Editing a minibinder against a bacterial dehydratase

Target sequence: MSRALQVGQELEALTPGPVTRTQLALFAGASGDHNPIHIDLDFARAAGMEDVIAHGMLSMAYVGRMLTDAVPIGNLLEWEVRFVAITPVHARPTCRGTVTAIEDDIATIDVRVVLEDGTTTLTGTAKVLVA

Starting binder, 73 residues: QLIAELVESMKESLKQLLKEHDGSYDERDGIIVEPEDDNSLIVTFNFTGTSEEAVAAARRLLEILVELSRKIQ

Predicted structure:
């Protein structure tokens, strides 16, 4: 089934539920990112955090899932993300995407992750072939 | 600094994921990880304008990340 994109369209949002310590442990093992800021409370506090923080790659993975659920991976031309704030453990992220332009059969999708408290943790853009 | 450590940890993770699924090389041209500001970093996936090997690696990493997101949810 083909998916037609239109300027102004909102993608189906992805709300994966709270970031848990168990998820971070599983993600650290599966991704190989063992940075202690995600695992060790003593280290996180010494680094200035109240508690461990989620991997940026976890939020990126959720946005990637939202994108590939919306468009075939073979049509994705470029994807850029900026990690602009930390995601604390127990936060509840929502991934969102908005089609902001379509030019020469290339759609631009503005992507972002917003926590339940209103904090934006990730911004970015994707370029997608729509023809 | 924390951002620099996060960048290096992410690069190492992406390199390890590639080795586990696609073989033995680090393809930075398809995926770029770099600091931007005091408190931010940027990751770019390029699926055009580079070698076929780099594009395949970038696509494979995206597939792996999506799979991980489903497994831990």
């Amino acid at each position: 089934m083909s998916r037609a994109l239109q300027v102004g369209q909102e993608l189906e949002a992805l709300t994966p539920g709270p970031v848990t310590r168990t998820q971070l442990a599983l993600f650290a093992g599966a991704s190989g990112d063992h940075n202690p800021i995600h695992i060790d409370l003593d280290f996180a506090r010494a680094a200035g955090m109240e508690d461990v923080i989620a991997h940026g790659m976890l939020s990126m993975a959720y946005v990637g899932r939202m994108l590939t659920d919306a468009v075939p991976i073979g049509n994705l031309l470029e994807w850029e993300v900026r990690f602009v704030a930390i995601t604390p453990v127990h936060a509840r992220p929502t991934c969102r995407g908005t089609v902001t332009a379509i030019e020469d059969d290339i759609a631009t999708i503005d992507v972002r992750v917003v926590l339940e408290d209103g904090t934006t943790t990730l911004t970015g853009t994707a370029k997608v072939l729509v023809a | 600094q924390l951002i620099a450590e996060l960048v290096e940890s992410m690069k190492e993770s992406l390199k390890q994921l590639l080795k586990e699924h696609d073989g033995s090389y680090d393809e930075r041209d398809g995926i770029i990880v770099e600091p931007e500001d005091d408190n931010s970093l940027i990751v770019t996936f390029n699926f055009t304008g580079t070698s076929e090997e780099a594009v395949a690696a970038a696509r494979r990493l995206l597939e792996i990340l999506v799979e991980l997101s489903r497994k831990i949810q």

The site on the target includes a strand running from L77 to F83, a helical stretch bearing M57, M60, A61 and R65, and a patch around F27, A30 and S31. The binder pairs its second strand with the target's strand and lays its first and second helices against the neighboring surface. All structures and binding effects here are computed, and none has been measured. Each step makes an edit to the template, meaning the best binder so far, and is judged against it.

Step 1. Problem: Would L41Q be predicted to strengthen the binder's grip on the target? Solution: No, the predicted grip weakens. Binder L41, on the second strand, packs against target F83 and shares a backbone hydrogen bond with it. Glutamine keeps both interactions, so the contacts alone do not explain the loss. A polar amide is probably a poorer partner for an aromatic ring than leucine's hydrocarbon. The template stays.

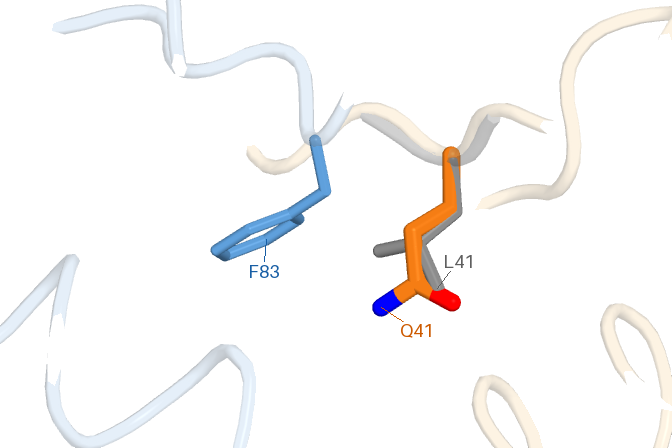
L41Q beside target F83, with the old side chain in gray, the new one in orange and target residues in blue. Dashes in these pictures mark polar contacts in a single prediction; a bond that most other predictions lack is treated as absent in the text.

Step 2. Problem: After T48G, how well is this binder expected to bind? Solution: Probably about as well as before. Binder T48, in a loop beyond the second strand, rests on target L77. Glycine trades that packing for a backbone hydrogen bond to the same residue. Elsewhere, binder V43 stops packing on target V81 and F83, and binder S13 loses its hydrogen bond to target S31. Gains and losses may roughly cancel, and the edit is not kept.

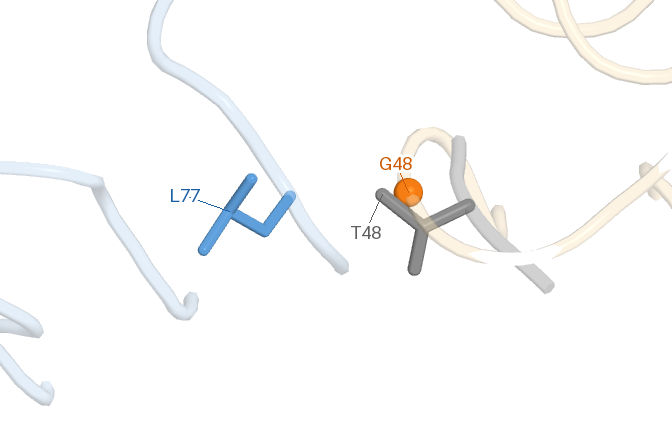
T48G next to target L77.

Step 3. Problem: Any predicted binding penalty from I72V? Solution: None, and no bonus either. Near the end of the second helix, binder I72 packs on target F27 and L58. The shorter valine keeps F27 and exchanges L58 for target Q23 and L26. Either branched hydrophobic side chain seems able to find partners here. The template keeps isoleucine.

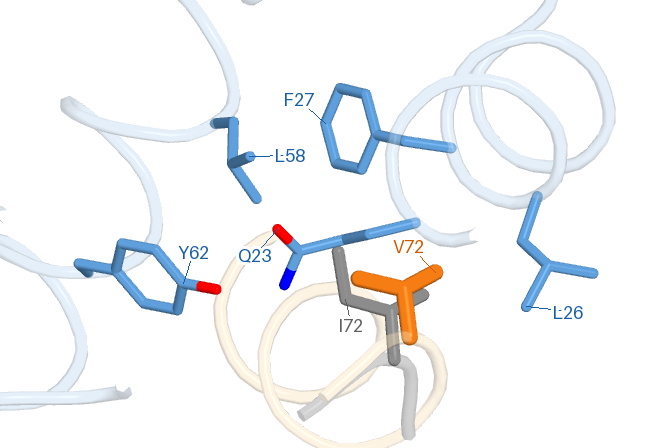
I72V among target Q23, L26, F27, L58 and Y62.

Step 4. Problem: Evaluate the effect of Q73S on the binder's predicted affinity for the target. Solution: There is no discernible effect in the prediction. Q73, the binder's last residue, packs on target P16 and hydrogen-bonds to both the P16 backbone and target R65. Serine retains only the bond to R65, which suggests that reaching P16 adds little at this chain end. The edit is dropped.

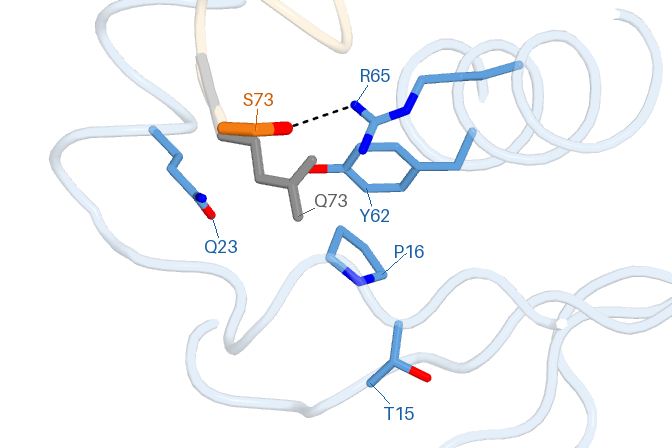
Q73S with target T15, P16, Q23, Y62 and R65.

Step 5. Problem: Would L41F tighten the binder's modelled grip? Solution: Yes, it strengthens predicted binding. Like leucine, phenylalanine packs on target F83 and keeps the backbone hydrogen bond. Binder M10 also picks up target G56, and binder S40 picks up target V84. A broad aromatic face plausibly covers F83 better, consistent with the poor showing of polar glutamine at this position. L41F enters the template.

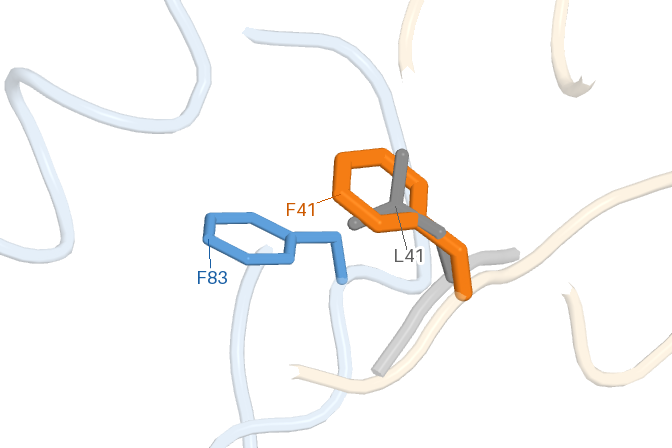
L41F beside target F83.

Step 6. Problem: After F47L, how well is the binder predicted to bind? Solution: Probably less well than before. Binder F47, in the loop after the second strand, spreads across target L76, L77 and E78. Leucine preserves the backbone hydrogen bond to L77 and the packing on both target leucines, but no longer reaches E78. Binder V43 also loses its packing on target V81. The larger ring appears to cover this stretch more fully, and F47 stays.

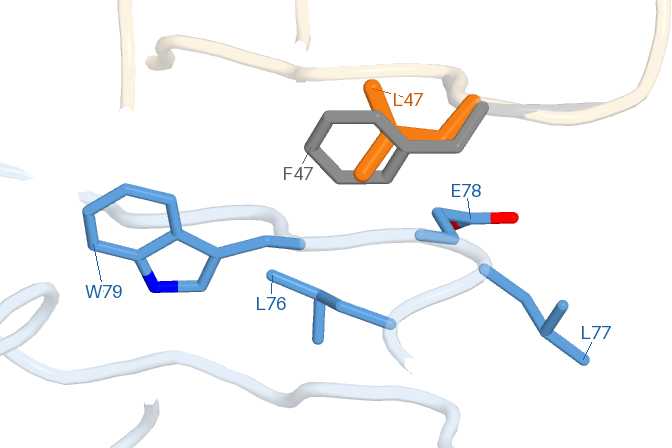
F47L along target L76, L77, E78 and W79.

Step 7. Problem: Any computed binding penalty from E63L? Solution: No penalty is computed, and no bonus. Binder E63, on the second helix, packs against target I73, and leucine does the same. Replacing a charge with hydrocarbon beside an isoleucine might seem attractive, but no new partner appears, and the contact may be too peripheral to matter. The template is unchanged.

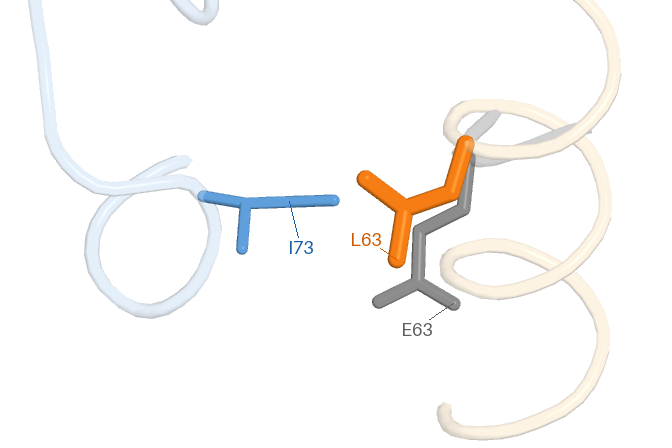
E63L next to target I73.

Step 8. Problem: Evaluate the effect of L65A on computed affinity. Solution: Computed affinity decreases. Binder L65 extends from the second helix onto target M57 and A61, whereas alanine reaches only A61. Binder S13 loses M57 as well, although binder L17 gains it. A lone methyl group probably leaves too much of this hydrophobic surface uncovered. Leucine is retained.

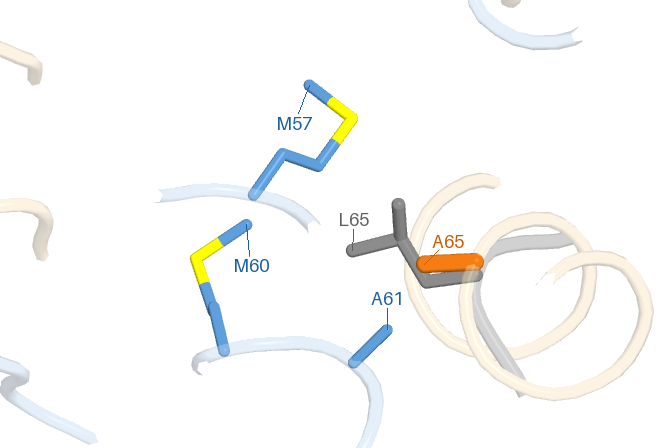
L65A facing target M57, M60 and A61.

Step 9. Problem: Would F45L be expected to strengthen the grip on the target? Solution: Yes, predicted binding is stronger. Binder F45, on the second strand, packs on target M60 and W79 and shares a backbone hydrogen bond with W79. Leucine preserves all of this, and the differences lie elsewhere. Binder L65 now reaches M60, and binder S9 packs on target N35 and hydrogen-bonds to target D33, while binder M10, S13 and E63 give up target G56, M57 and I73, respectively. The smaller side chain may let its neighbors settle more comfortably around M60. F45L joins L41F in the template.

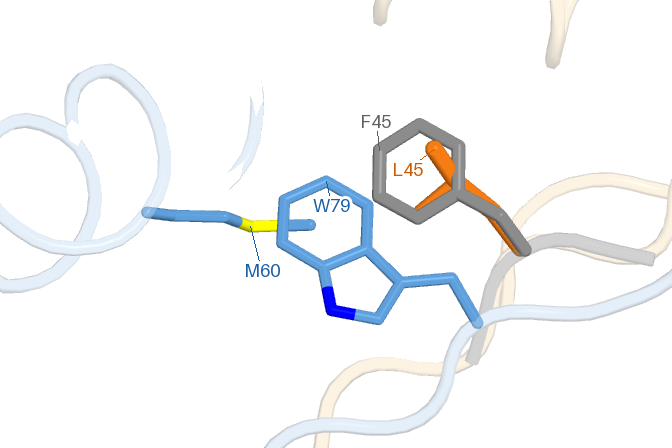
F45L against target M60 and W79.

Step 10. Problem: After S69Y, how well does the binder bind in the prediction? Solution: Probably less well than the template. Binder S69, on the second helix, sits against target A61, Y62 and R65, with a backbone hydrogen bond to R65. Tyrosine reaches out to target L14 and P16 but gives up A61 and that bond. Next door, binder R70 loses its packing on R65 and its salt bridge to target D69. The bulky ring likely disturbs a close fit, so serine stays.

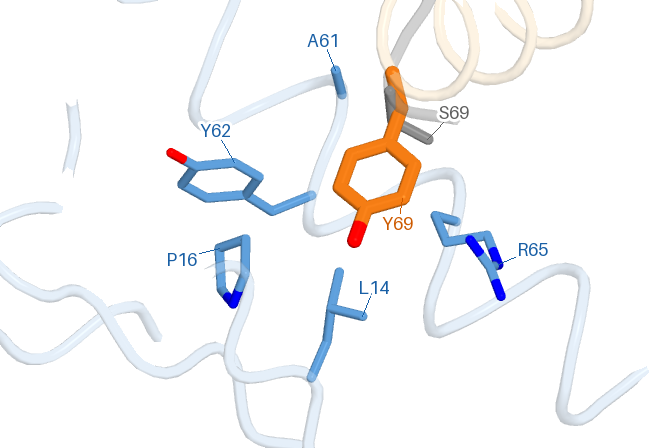
S69Y among target L14, P16, A61, Y62 and R65.

Step 11. Problem: Any predicted penalty from T48G, now that the template carries L41F+F45L? Solution: Yes, a penalty is predicted. As in step 2, threonine's packing on target L77 gives way to a backbone hydrogen bond, this time with no changes elsewhere. The contacts do not explain why the same exchange now costs something. Glycine's extra flexibility could contribute, but the safer lesson is that a neutral result need not transfer between templates. T48 remains.

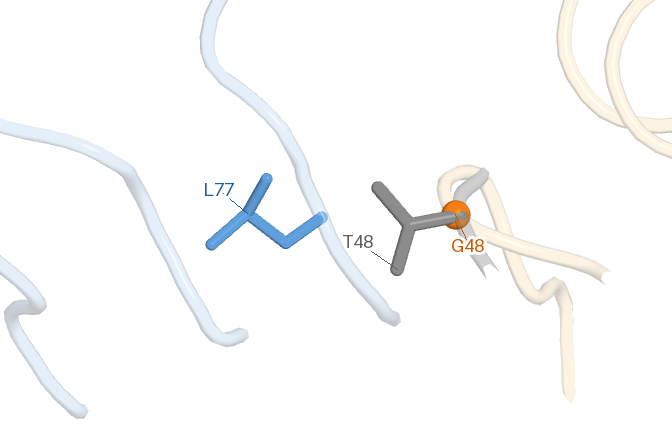
T48G beside target L77.

Step 12. Problem: Evaluate the effect of V43I on modelled affinity. Solution: Modelled affinity falls. Binder V43, in the middle of the paired strand, packs on target M60, V81 and F83. Isoleucine keeps the backbone hydrogen bond to V81 but loses the packing there, and binder L14 and L65 both lose target M57. The extra carbon may crowd a space that valine already fills. The edit is discarded.

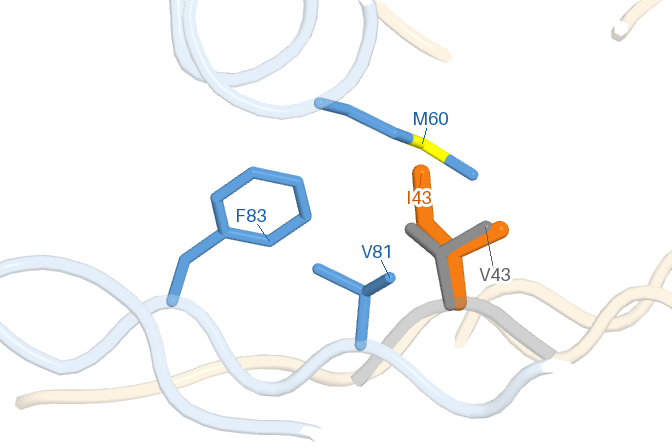
V43I with target M60, V81 and F83.

Step 13. Problem: Would L6H improve the predicted grip? Solution: No, it is predicted to weaken it. Binder L6, on the first helix, only grazes target N35, I37 and H38, and histidine makes no lasting contact. Further along, binder S9 loses target D33 and N35, binder S13 switches its hydrogen bond from target S31 to D33, and binder Q16 and H21 gain target G32 and A30, respectively. Leucine may therefore matter indirectly, by helping to position the helix. It stays in the template.

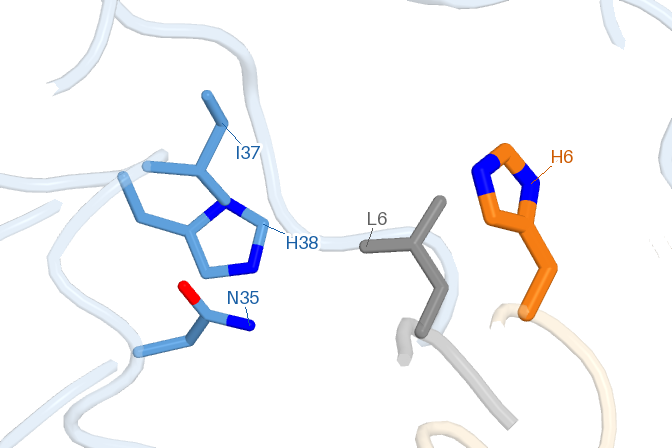
L6H near target N35, I37 and H38.

Step 14. Problem: After M10A, how well should the binder bind, according to the prediction? Solution: Probably less well than before. From the first helix, binder M10 packs on both target M57 and F83. Alanine reaches neither and merely brushes target D33, while binder L14 also loses M57. Methionine's long, flexible, nonpolar side chain seems well suited to spanning the space between the target's helix and strand. M10 is kept.

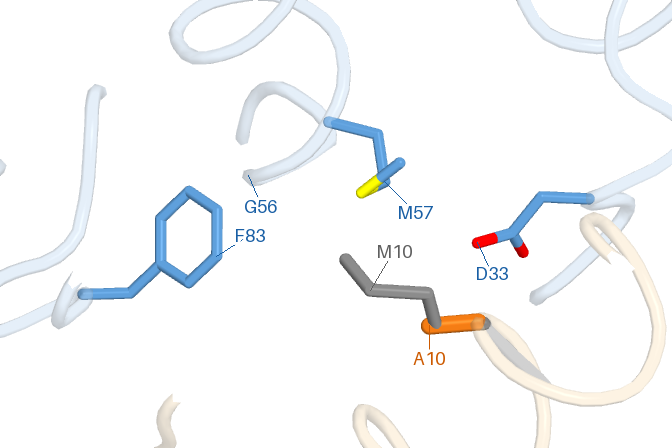
M10A with target D33, G56, M57 and F83.

Step 15. Problem: Any expected binding penalty from L68Q? Solution: Yes, the prediction shows a penalty. Binder L68, on the second helix, packs on target F27 and A30. Glutamine keeps both and adds a hydrogen bond to the A30 backbone, while binder S69 stops packing on target R65. The new bond probably fails to repay the cost of stripping water from an amide to place it on a nonpolar patch. The template stands.

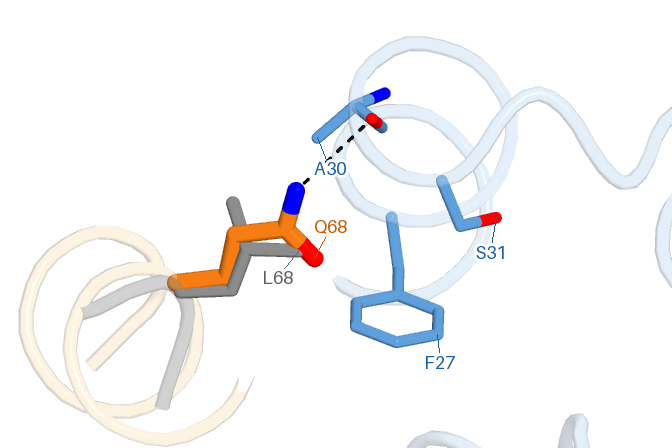
L68Q facing target F27, A30 and S31.

Step 16. Problem: Evaluate the effect of L65N on predicted affinity. Solution: Predicted affinity decreases. In this template, binder L65 packs on target M57, M60 and A61. Asparagine gains a hydrogen bond to the M57 backbone but loses M60. Along the same helix, binder L62 loses target G64 and T68, and binder S69 loses A61. Together with the alanine result, this suggests that the position needs both reach and hydrophobicity. L65 stays.

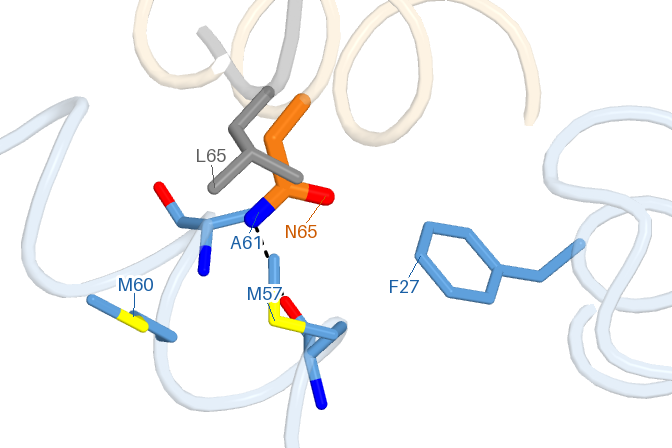
L65N among target F27, M57, M60 and A61.

Step 17. Problem: Would L68S strengthen the binder's computed grip? Solution: No, the computed grip is weaker. Serine keeps leucine's contacts with target F27 and A30, adds target S31, and hydrogen-bonds to the backbones of A30 and S31. Elsewhere, binder S13 loses its own bond to S31, and binder V43 and L62 stop packing on target V81 and G64, respectively. As with glutamine, added hydrogen bonds seem a poor substitute for leucine's nonpolar surface. The edit is not adopted.

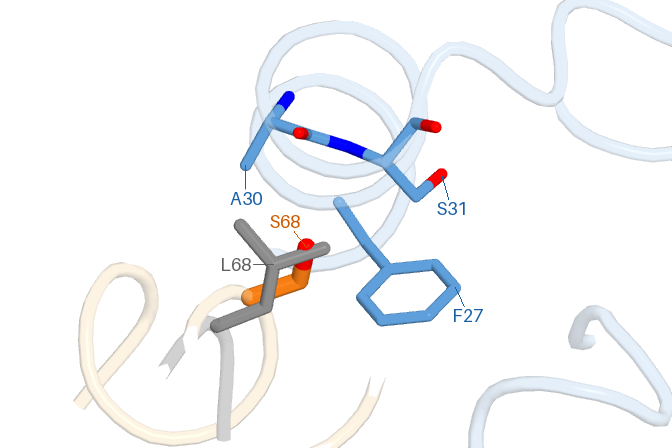
L68S beside target F27, A30 and S31.

The best design overall carries L41F+F45L. It is predicted to bind far better than the starting binder, and its interface is modelled with confidence.

Final sequence: QLIAELVESMKESLKQLLKEHDGSYDERDGIIVEPEDDNSFIVTLNFTGTSEEAVAAARRLLEILVELSRKIQ

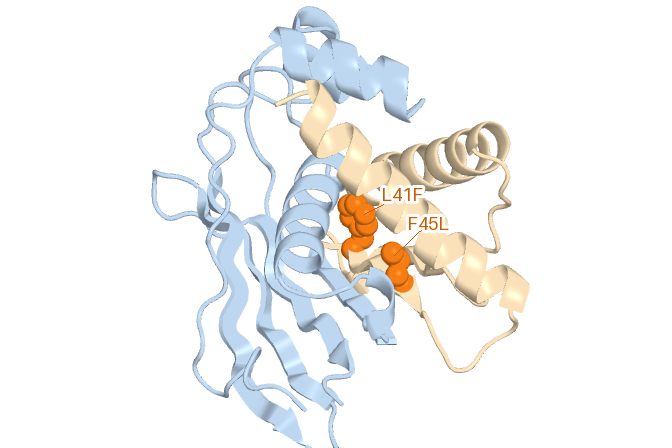
The whole final complex, with the target in pale blue, the binder in pale orange and the side chains that differ from the start as orange spheres.

For this target, the predictions favor a binder that pairs backbone to backbone with target F83, V81, W79 and L77 and lines that pairing with nonpolar side chains of well-matched size. The preferred binder residues are an aromatic ring at 41 against F83, a compact valine at 43, leucine at 45 against M60 and W79, and phenylalanine at 47 across L76 to E78. Threonine is a safer choice than glycine at 48.

On the binder's helices, the predictions favor long hydrophobic side chains at 10 and 65 to cover target M57, leucine at 68 against target F27 and A30, and a small serine at 69. Leucine at 6 is worth keeping despite its slight contact. Binder positions 63, 72 and 73 tolerate the edits tried there. The things to avoid are polar replacements at 6, 41, 65 and 68, even where they add hydrogen bonds, trimming 10, 47 or 65, and extra bulk at 43 or 69.